User: How does a binder grip a helical surface where charged lysine and arginine sit among nonpolar proline, leucine and valine? That is the problem on this stress-response A/B barrel domain-containing protein from Sulfoacidibacillus.

Target sequence: MVEHVVLIKWKADVSEAEKQHLLESLKALRDQIEGIQELRVGHNFSARSLGYDAGLVVTFADVESLSSYGPHPLHQKVAVRLNQAADLLALDFHPL

Starting minibinder, 91 residues: GEVEIKIVILEYDPAFDDYFVLIIEKDDPNKVHAAFIPKHVAEELAEKGEGVEIVIEGGKISSPNLSEEAIEILNKAIEYGEENREKLYAV

Predicted complex (target, then binder):
């Protein structure tokens, strides 16, 4: 089992409509890409997040599924716009 | 050396008035650059069809059949993809 975590910090010029559209696009990947076991995305509500505004958590069965997710065209469609709109920090781990 | 490329136009995005495309090296299907390109560049590619010869030489697109603007935009898309490849795959 692999947990894929992405922290999202929006750039200054990004509209609320674009933020919502991108988060909804991430959420939609759950049903578009084979190998995703769970996907959760949401707005940060905590003041202790070093300015990060949103988070994504994706659960995969194995590293191969994660490795297929990265280059998948439907993920790349969202990733290209997301990387232009935000500073991103990614973390992958095996649950203990 | 020269690498022949293929551009696949996948989807119009009405929110941004542009097209999602894949830029693919014909000899290596794992070397794919995802990009959004302006509507008029996508239309130029579609109008000229498979008759457009496109190659990468020294990391830059060259084509005798495309406008200079289309070549510049496609080269910027490839440069962005190369500069950000690891991050785009990792997020």
């Amino acid at each position: 089992m692999v947990e894929h975590v992405v922290l999202i910090k929006w750039k200054a010029d990004v509209s609320e409509a674009e933020k919502q559209h991108l988060l909804e696009s991430l959420k939609a990947l759950r049903d578009q890409i084979e190998g995703i076991q769970e996907l959760r995305v949401g707005h940060n509500f905590s003041a202790r997040s070093l300015g990060y505004d949103a988070g994504l958590v994706v659960t995969f069965a194995d590293v191969e599924s994660l490795s297929s997710y990265g280059p998948h065209p439907l993920h790349q469609k969202v990733a290209v716009r997301l990387n232009q709109a935000a500073d991103l920090l990614a973390l992958d781990f095996h649950p203990l | 050396g020269e690498v022949e490329i293929k551009i696949v136009i996948l989807e119009y995005d009405p929110a941004f008035d542009d097209y999602f495309v894949l830029i693919i090296e014909k000899d290596d299907p794992n070397k794919v650059h995802a990009a959004f390109i302006p509507k008029h560049v996508a239309e130029e590619l579609a109008e000229k069809g498979e008759g457009v010869e496109i190659v990468i030489e020294g990391g830059k697109i060259s084509s005798p059949n495309l406008s200079e603007e289309a070549i510049e935009i496609l080269n910027k898309a490839i440069e962005y993809g190369e500069e950000n490849r690891e991050k785009l795959y990792a997020v």

Advisor: It can pair with the charges, cover the nonpolar atoms, or combine the two. All structures and outcomes here are computed, with binding judged by a model's score for the interface rather than by measurement. Each variant is compared with the parent sequence, the best design up to that point.

User: On the binder's second strand, D18 forms a salt bridge with target R81. What does D18Q do?

Advisor: Predicted affinity is about the same, so D18 stays. Glutamine hydrogen-bonds to R81, which suggests that a neutral polar partner can substitute for the charge.

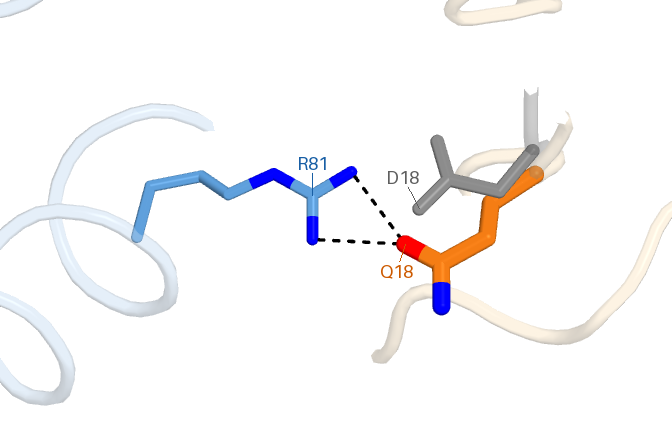
D18Q beside target R81, with the old side chain gray, the new one orange and target residues blue. In every panel, a dashed line is a polar contact in that particular model; the description keeps to bonds found in a majority of the models.

User: Binder L88, in the second helix, lies against target A79, V80 and N83 and makes a backbone hydrogen bond to Q76. What about L88A?

Advisor: It brings a large predicted loss. Alanine only grazes target H75, A79 and N83, and binder Y80 loses its hydrogen bond to N83. A methyl group is probably too small to cover this patch.

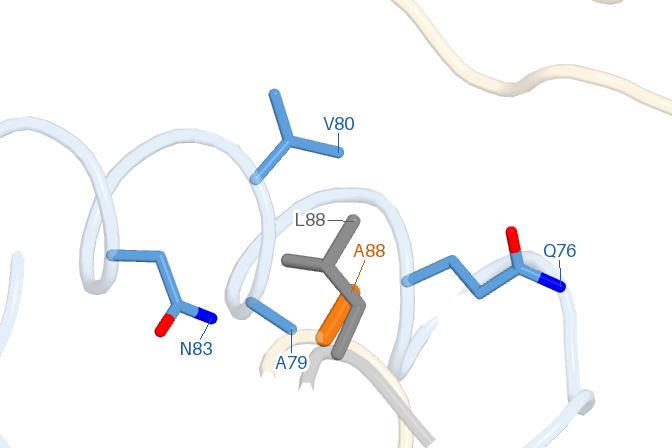
L88A with target Q76, A79, V80 and N83.

User: Its neighbor Y89 rests on target G70, P71 and Q76. How does Y89F fare?

Advisor: The score is essentially level, and the parent sequence stands. Phenylalanine still meets P71 and Q76, so the hydroxyl seems dispensable.

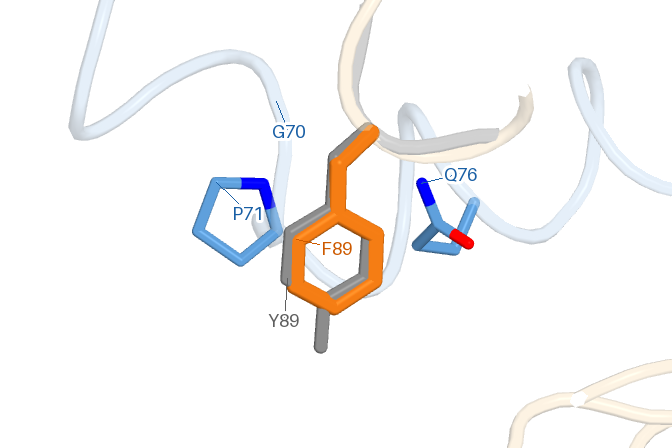
Y89F with target G70, P71 and Q76.

User: Binder loop residue F16 contacts target E18 and R81, while K87 in the second helix touches target N83. And F16I+K87R?

Advisor: Predicted affinity is much lower. Arginine keeps N83 and hydrogen-bonds to the backbone of target L88, but isoleucine scarcely reaches R81, and binder D18 loses its salt bridge. Removing the ring may be responsible, though neither substitution is isolated.

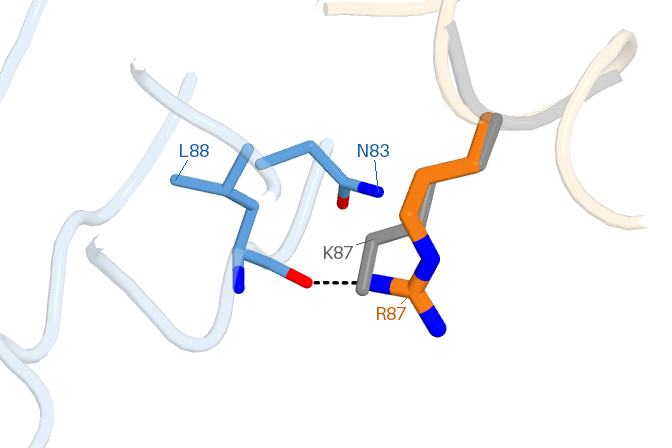
K87R with target N83 and L88.

User: What if F16D+Y89F changes both the ring by target E18 and R81 and the one by target P71?

Advisor: This variant is inferior by the score, despite a salt bridge from aspartate to R81 and retained packing by F89. Since Y89F alone is neutral, losing the ring at position 16 is the likelier cause.

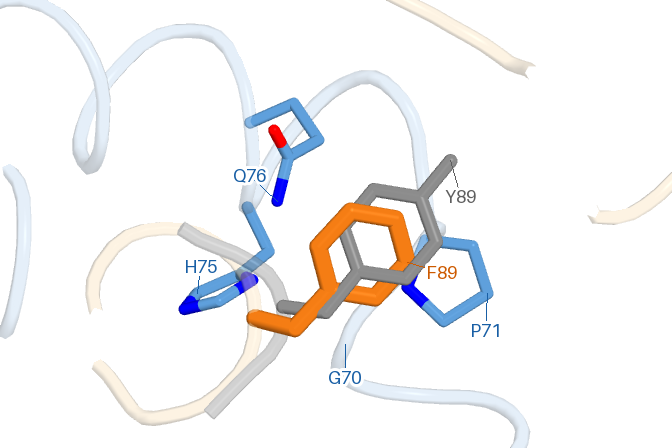
Y89F with target G70, P71, H75 and Q76.

User: On the binder's first strand, E11 lies against target K77 and pairs with its charge. What follows from E11W?

Advisor: A predicted gain, and W11 enters the parent sequence. Tryptophan spans target P73, L74 and K77. Covering those nonpolar residues and lysine's hydrocarbon stem apparently outweighs the salt bridge.

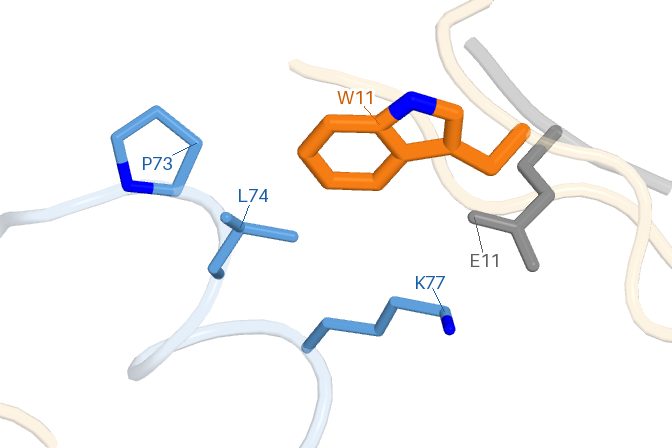
E11W with target P73, L74 and K77.

User: Binder F20, on the second strand, sits against target Q76 and K77. What happens with F20Y?

Advisor: It is far inferior by the score. Tyrosine hydrogen-bonds to the target backbone at P73 and K77, but binder W11 loses contact with P73. Accommodating the hydroxyl may disturb the neighboring packing.

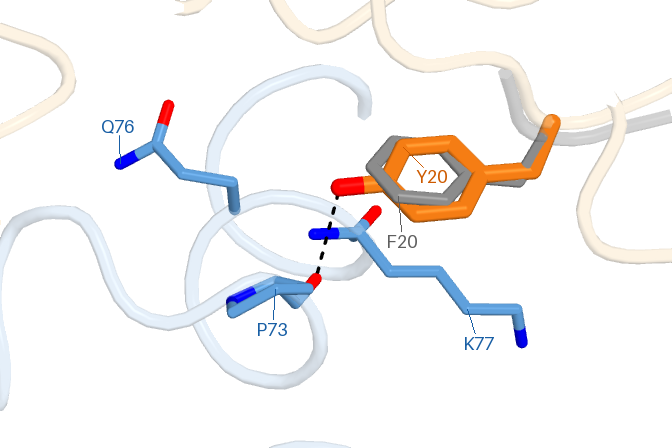
F20Y with target P73, Q76 and K77.

User: Binder A90, ending the second helix, just brushes the target's H4 and A90. And A90L?

Advisor: Predicted affinity is lower. The residue gains a backbone hydrogen bond to H4, so the contacts leave the decline unexplained.

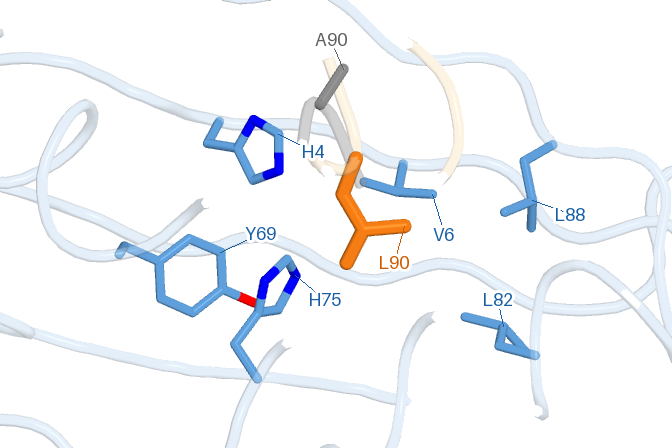
A90L with target H4, V6, Y69, H75, L82 and L88.

User: Binder F36, on the third strand, covers target K77, V80 and R81. What about changing it along with that lightly engaged alanine, in F36N+A90V?

Advisor: The predicted loss is large, and the binder cannot be placed reliably. Trading a broad ring for a small amide could remove an anchor, but valine may contribute too.

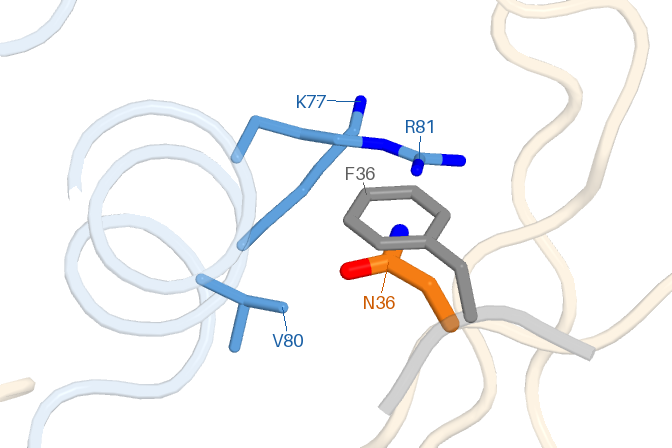
F36N with target K77, V80 and R81.

User: The binder's terminal V91 touches target A79 and L88, with backbone hydrogen bonds to H4 and H75. How does F20M+V91M do, also replacing the ring on target Q76 and K77?

Advisor: Predicted affinity is far lower. No dependable arrangement of the complex emerges, so there are no contacts to interpret, and neither methionine can be singled out.

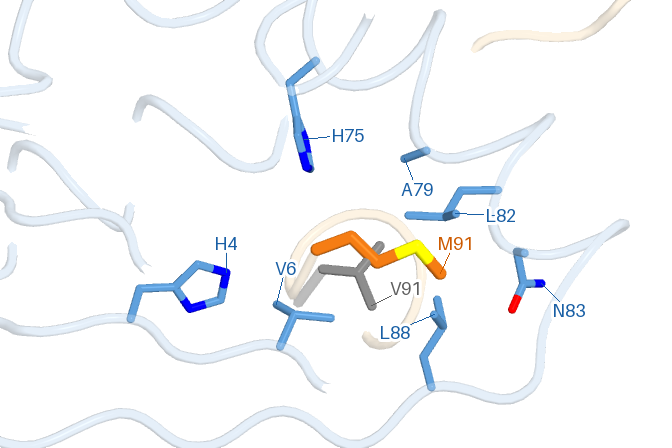
V91M with target H4, V6, H75, A79, L82, N83 and L88.

User: Back at the binder leucine over target A79, V80 and N83, what does L88I do?

Advisor: The score hardly moves, and leucine stays. Isoleucine contacts target Q76 and V80, while binder V91 picks up target V6. A nonpolar side chain of the same size appears sufficient.

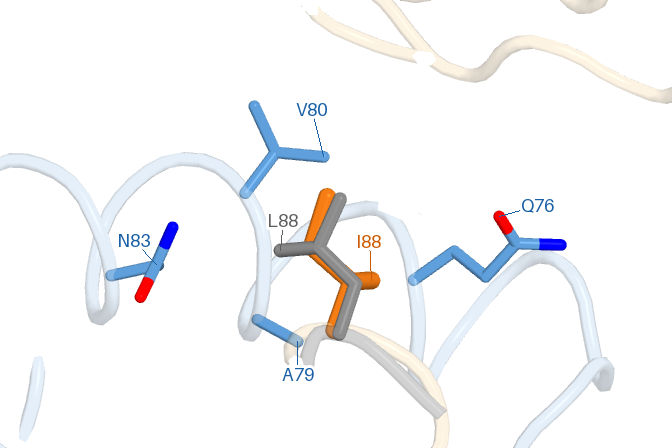
L88I with target Q76, A79, V80 and N83.

User: And F36V alone, at the ring covering target K77, V80 and R81?

Advisor: That gives a large predicted loss. Valine retains only R81, and binder Y80 and N84 lose their hydrogen bonds to target N83. The ring's reach probably helps seat the binder's second helix as well.

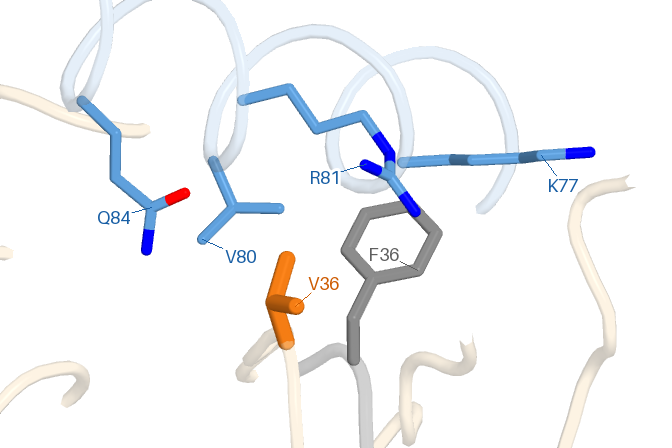
F36V with target K77, V80, R81 and Q84.

User: What does L88Y do where leucine meets target A79, V80 and N83?

Advisor: By the score, it is far inferior. Tyrosine keeps those neighbors, but the backbone hydrogen bond to target Q76 disappears, as do those from binder Y80 and N84 to N83. Together with alanine and isoleucine, this suggests a space suited to a medium-sized side chain.

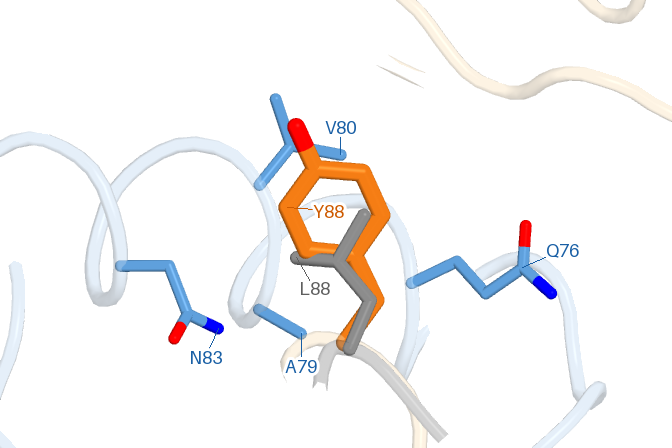
L88Y with target Q76, A79, V80 and N83.

User: In the current parent sequence, F16 leans on target R81. What about F16Y?

Advisor: Predicted affinity is higher, so Y16 is carried forward with W11. Tyrosine contacts target E18, H21 and R81 and hydrogen-bonds to E18, while binder D13 gains a salt bridge to target K77. The ring likely preserves the packing while its hydroxyl finds a polar partner.

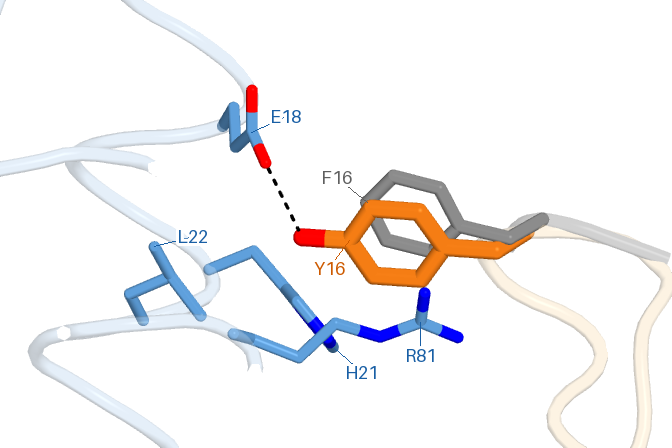
F16Y with target E18, H21, L22 and R81.

User: With that tyrosine against target E18, H21 and R81, how does Y16Q compare?

Advisor: It is a predicted loss. Glutamine touches only R81, and the bridge from binder D13 to target K77 is gone. A flexible amide seems unable to replace the ring's broad face.

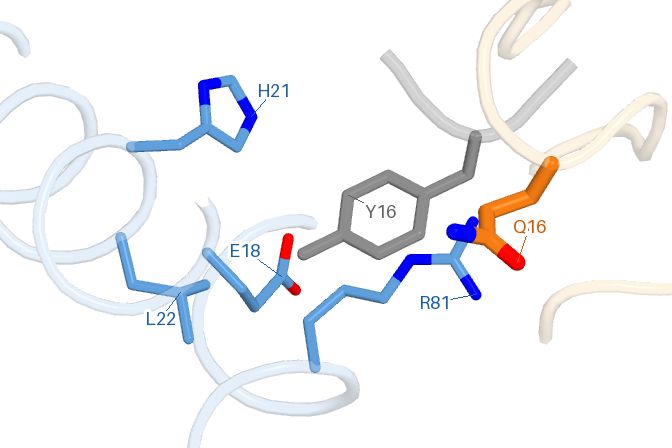
Y16Q with target E18, H21, L22 and R81.

User: F36W+Y89F alters the rings on target K77, V80 and R81 and on G70, P71 and Q76. What results?

Advisor: The pair is inferior by the score. Tryptophan keeps its neighbors and hydrogen-bonds to the K77 backbone, but binder D13, F20 and F89 lose interactions with target K77, P73 and G70, respectively. As Y89F is neutral in the starting design, tryptophan's bulk is the likelier cause.

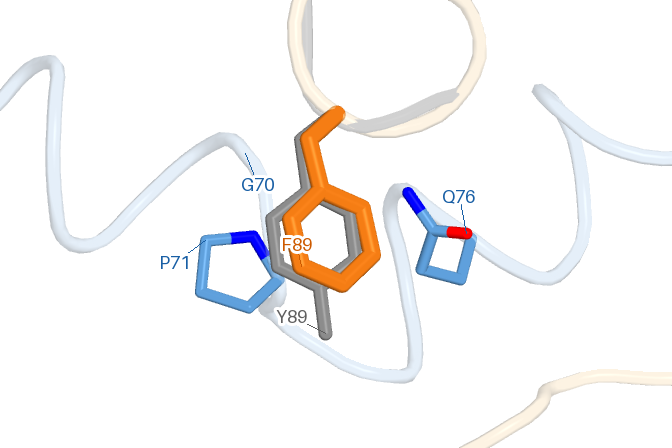
Y89F with target G70, P71 and Q76.

User: Binder A34, on the third strand, touches target Q76. And A34I?

Advisor: Predicted affinity is much lower. Isoleucine still meets Q76, but binder F20 no longer does, and W11 loses target P73. The larger side chain probably crowds these rings out of position.

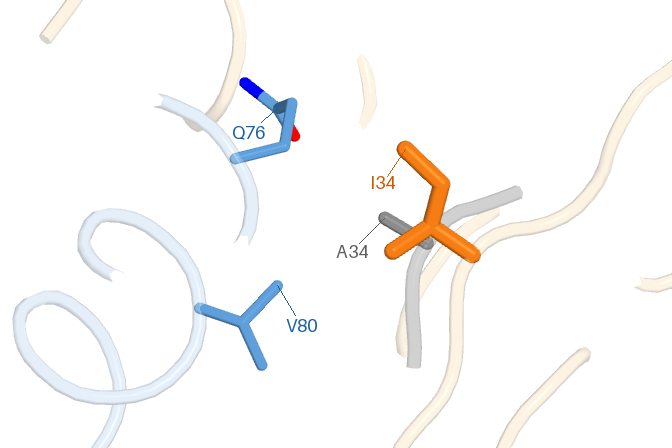
A34I with target Q76 and V80.

User: On the binder's first strand, L10 skims target P73. What about L10V+F36L, which also replaces the ring over target K77, V80 and R81?

Advisor: A large predicted loss follows. Valine has no consistent contact, leucine only brushes target R81 and Q84, and binder Y16 loses its hydrogen bond to target E18. This fits a need for F36, although L10V may share the blame.

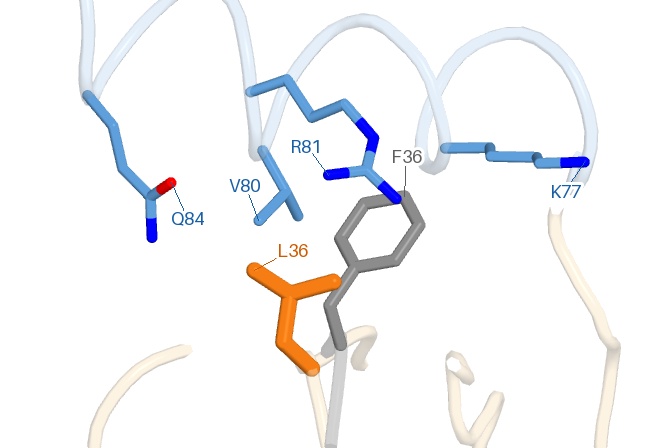
F36L with target K77, V80, R81 and Q84.

User: Binder loop residue A15 touches target H21, and V91 meets target A79 and L88, with backbone bonds to H4 and H75. How does A15F+V91A fare?

Advisor: It is superior by the score, and both substitutions are kept. Phenylalanine spreads across target A17, E18 and H21, while alanine retains only A79. The added coverage plausibly drives the gain, but no variant separates the two.

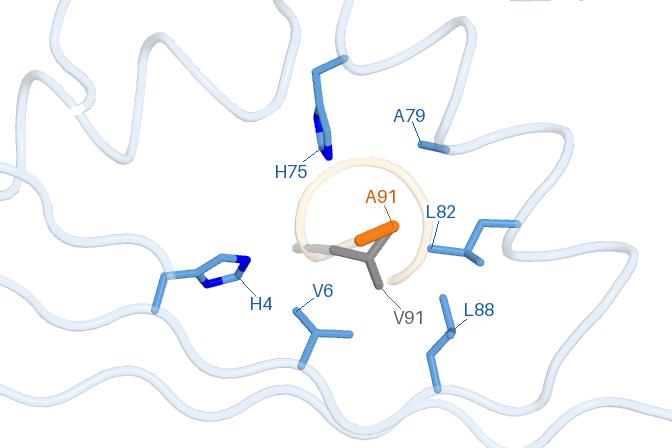
V91A with target H4, V6, H75, A79, L82 and L88.

User: Which design is best overall?

Advisor: E11W+A15F+F16Y+V91A, which has a confidently modelled interface and much higher predicted affinity than the start.

Its sequence: GEVEIKIVILWYDPFYDDYFVLIIEKDDPNKVHAAFIPKHVAEELAEKGEGVEIVIEGGKISSPNLSEEAIEILNKAIEYGEENREKLYAA

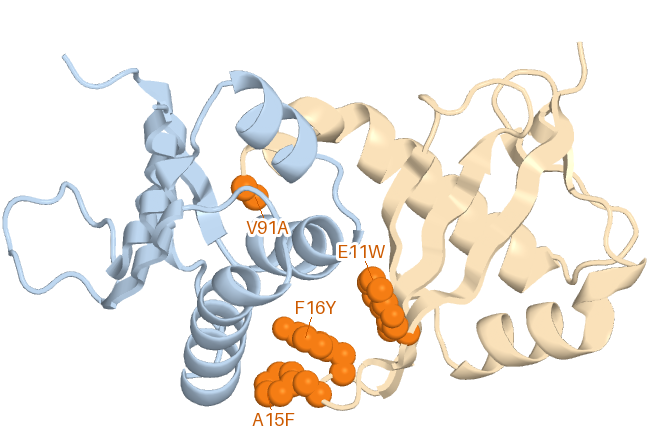
The final complex, with the target pale blue, the binder pale orange and side chains that differ from the start as orange spheres.

User: So what does this target want from a binder?

Advisor: The predictions favor close nonpolar packing along the target helix from P73 to R81. On the binder, that means tryptophan at 11, phenylalanine at 20 and 36, a small alanine at 34, and leucine or isoleucine at 88. Position 89 accepts tyrosine or phenylalanine.

Toward target E18 and H21, they favor tyrosine at binder position 16, and phenylalanine at 15 at least when paired with alanine at 91. Polar contacts surround this packing: binder D13 and D18 pair with target R81, D13 also with K77, and binder Y80 and N84 hydrogen-bond to target N83.

They disfavor removing the binder's rings at 16 or 36, adding a hydroxyl at 20, enlarging 34, 36 or 90, and making 88 much smaller or larger. An extra hydrogen bond or salt bridge is not expected to pay for disrupted packing.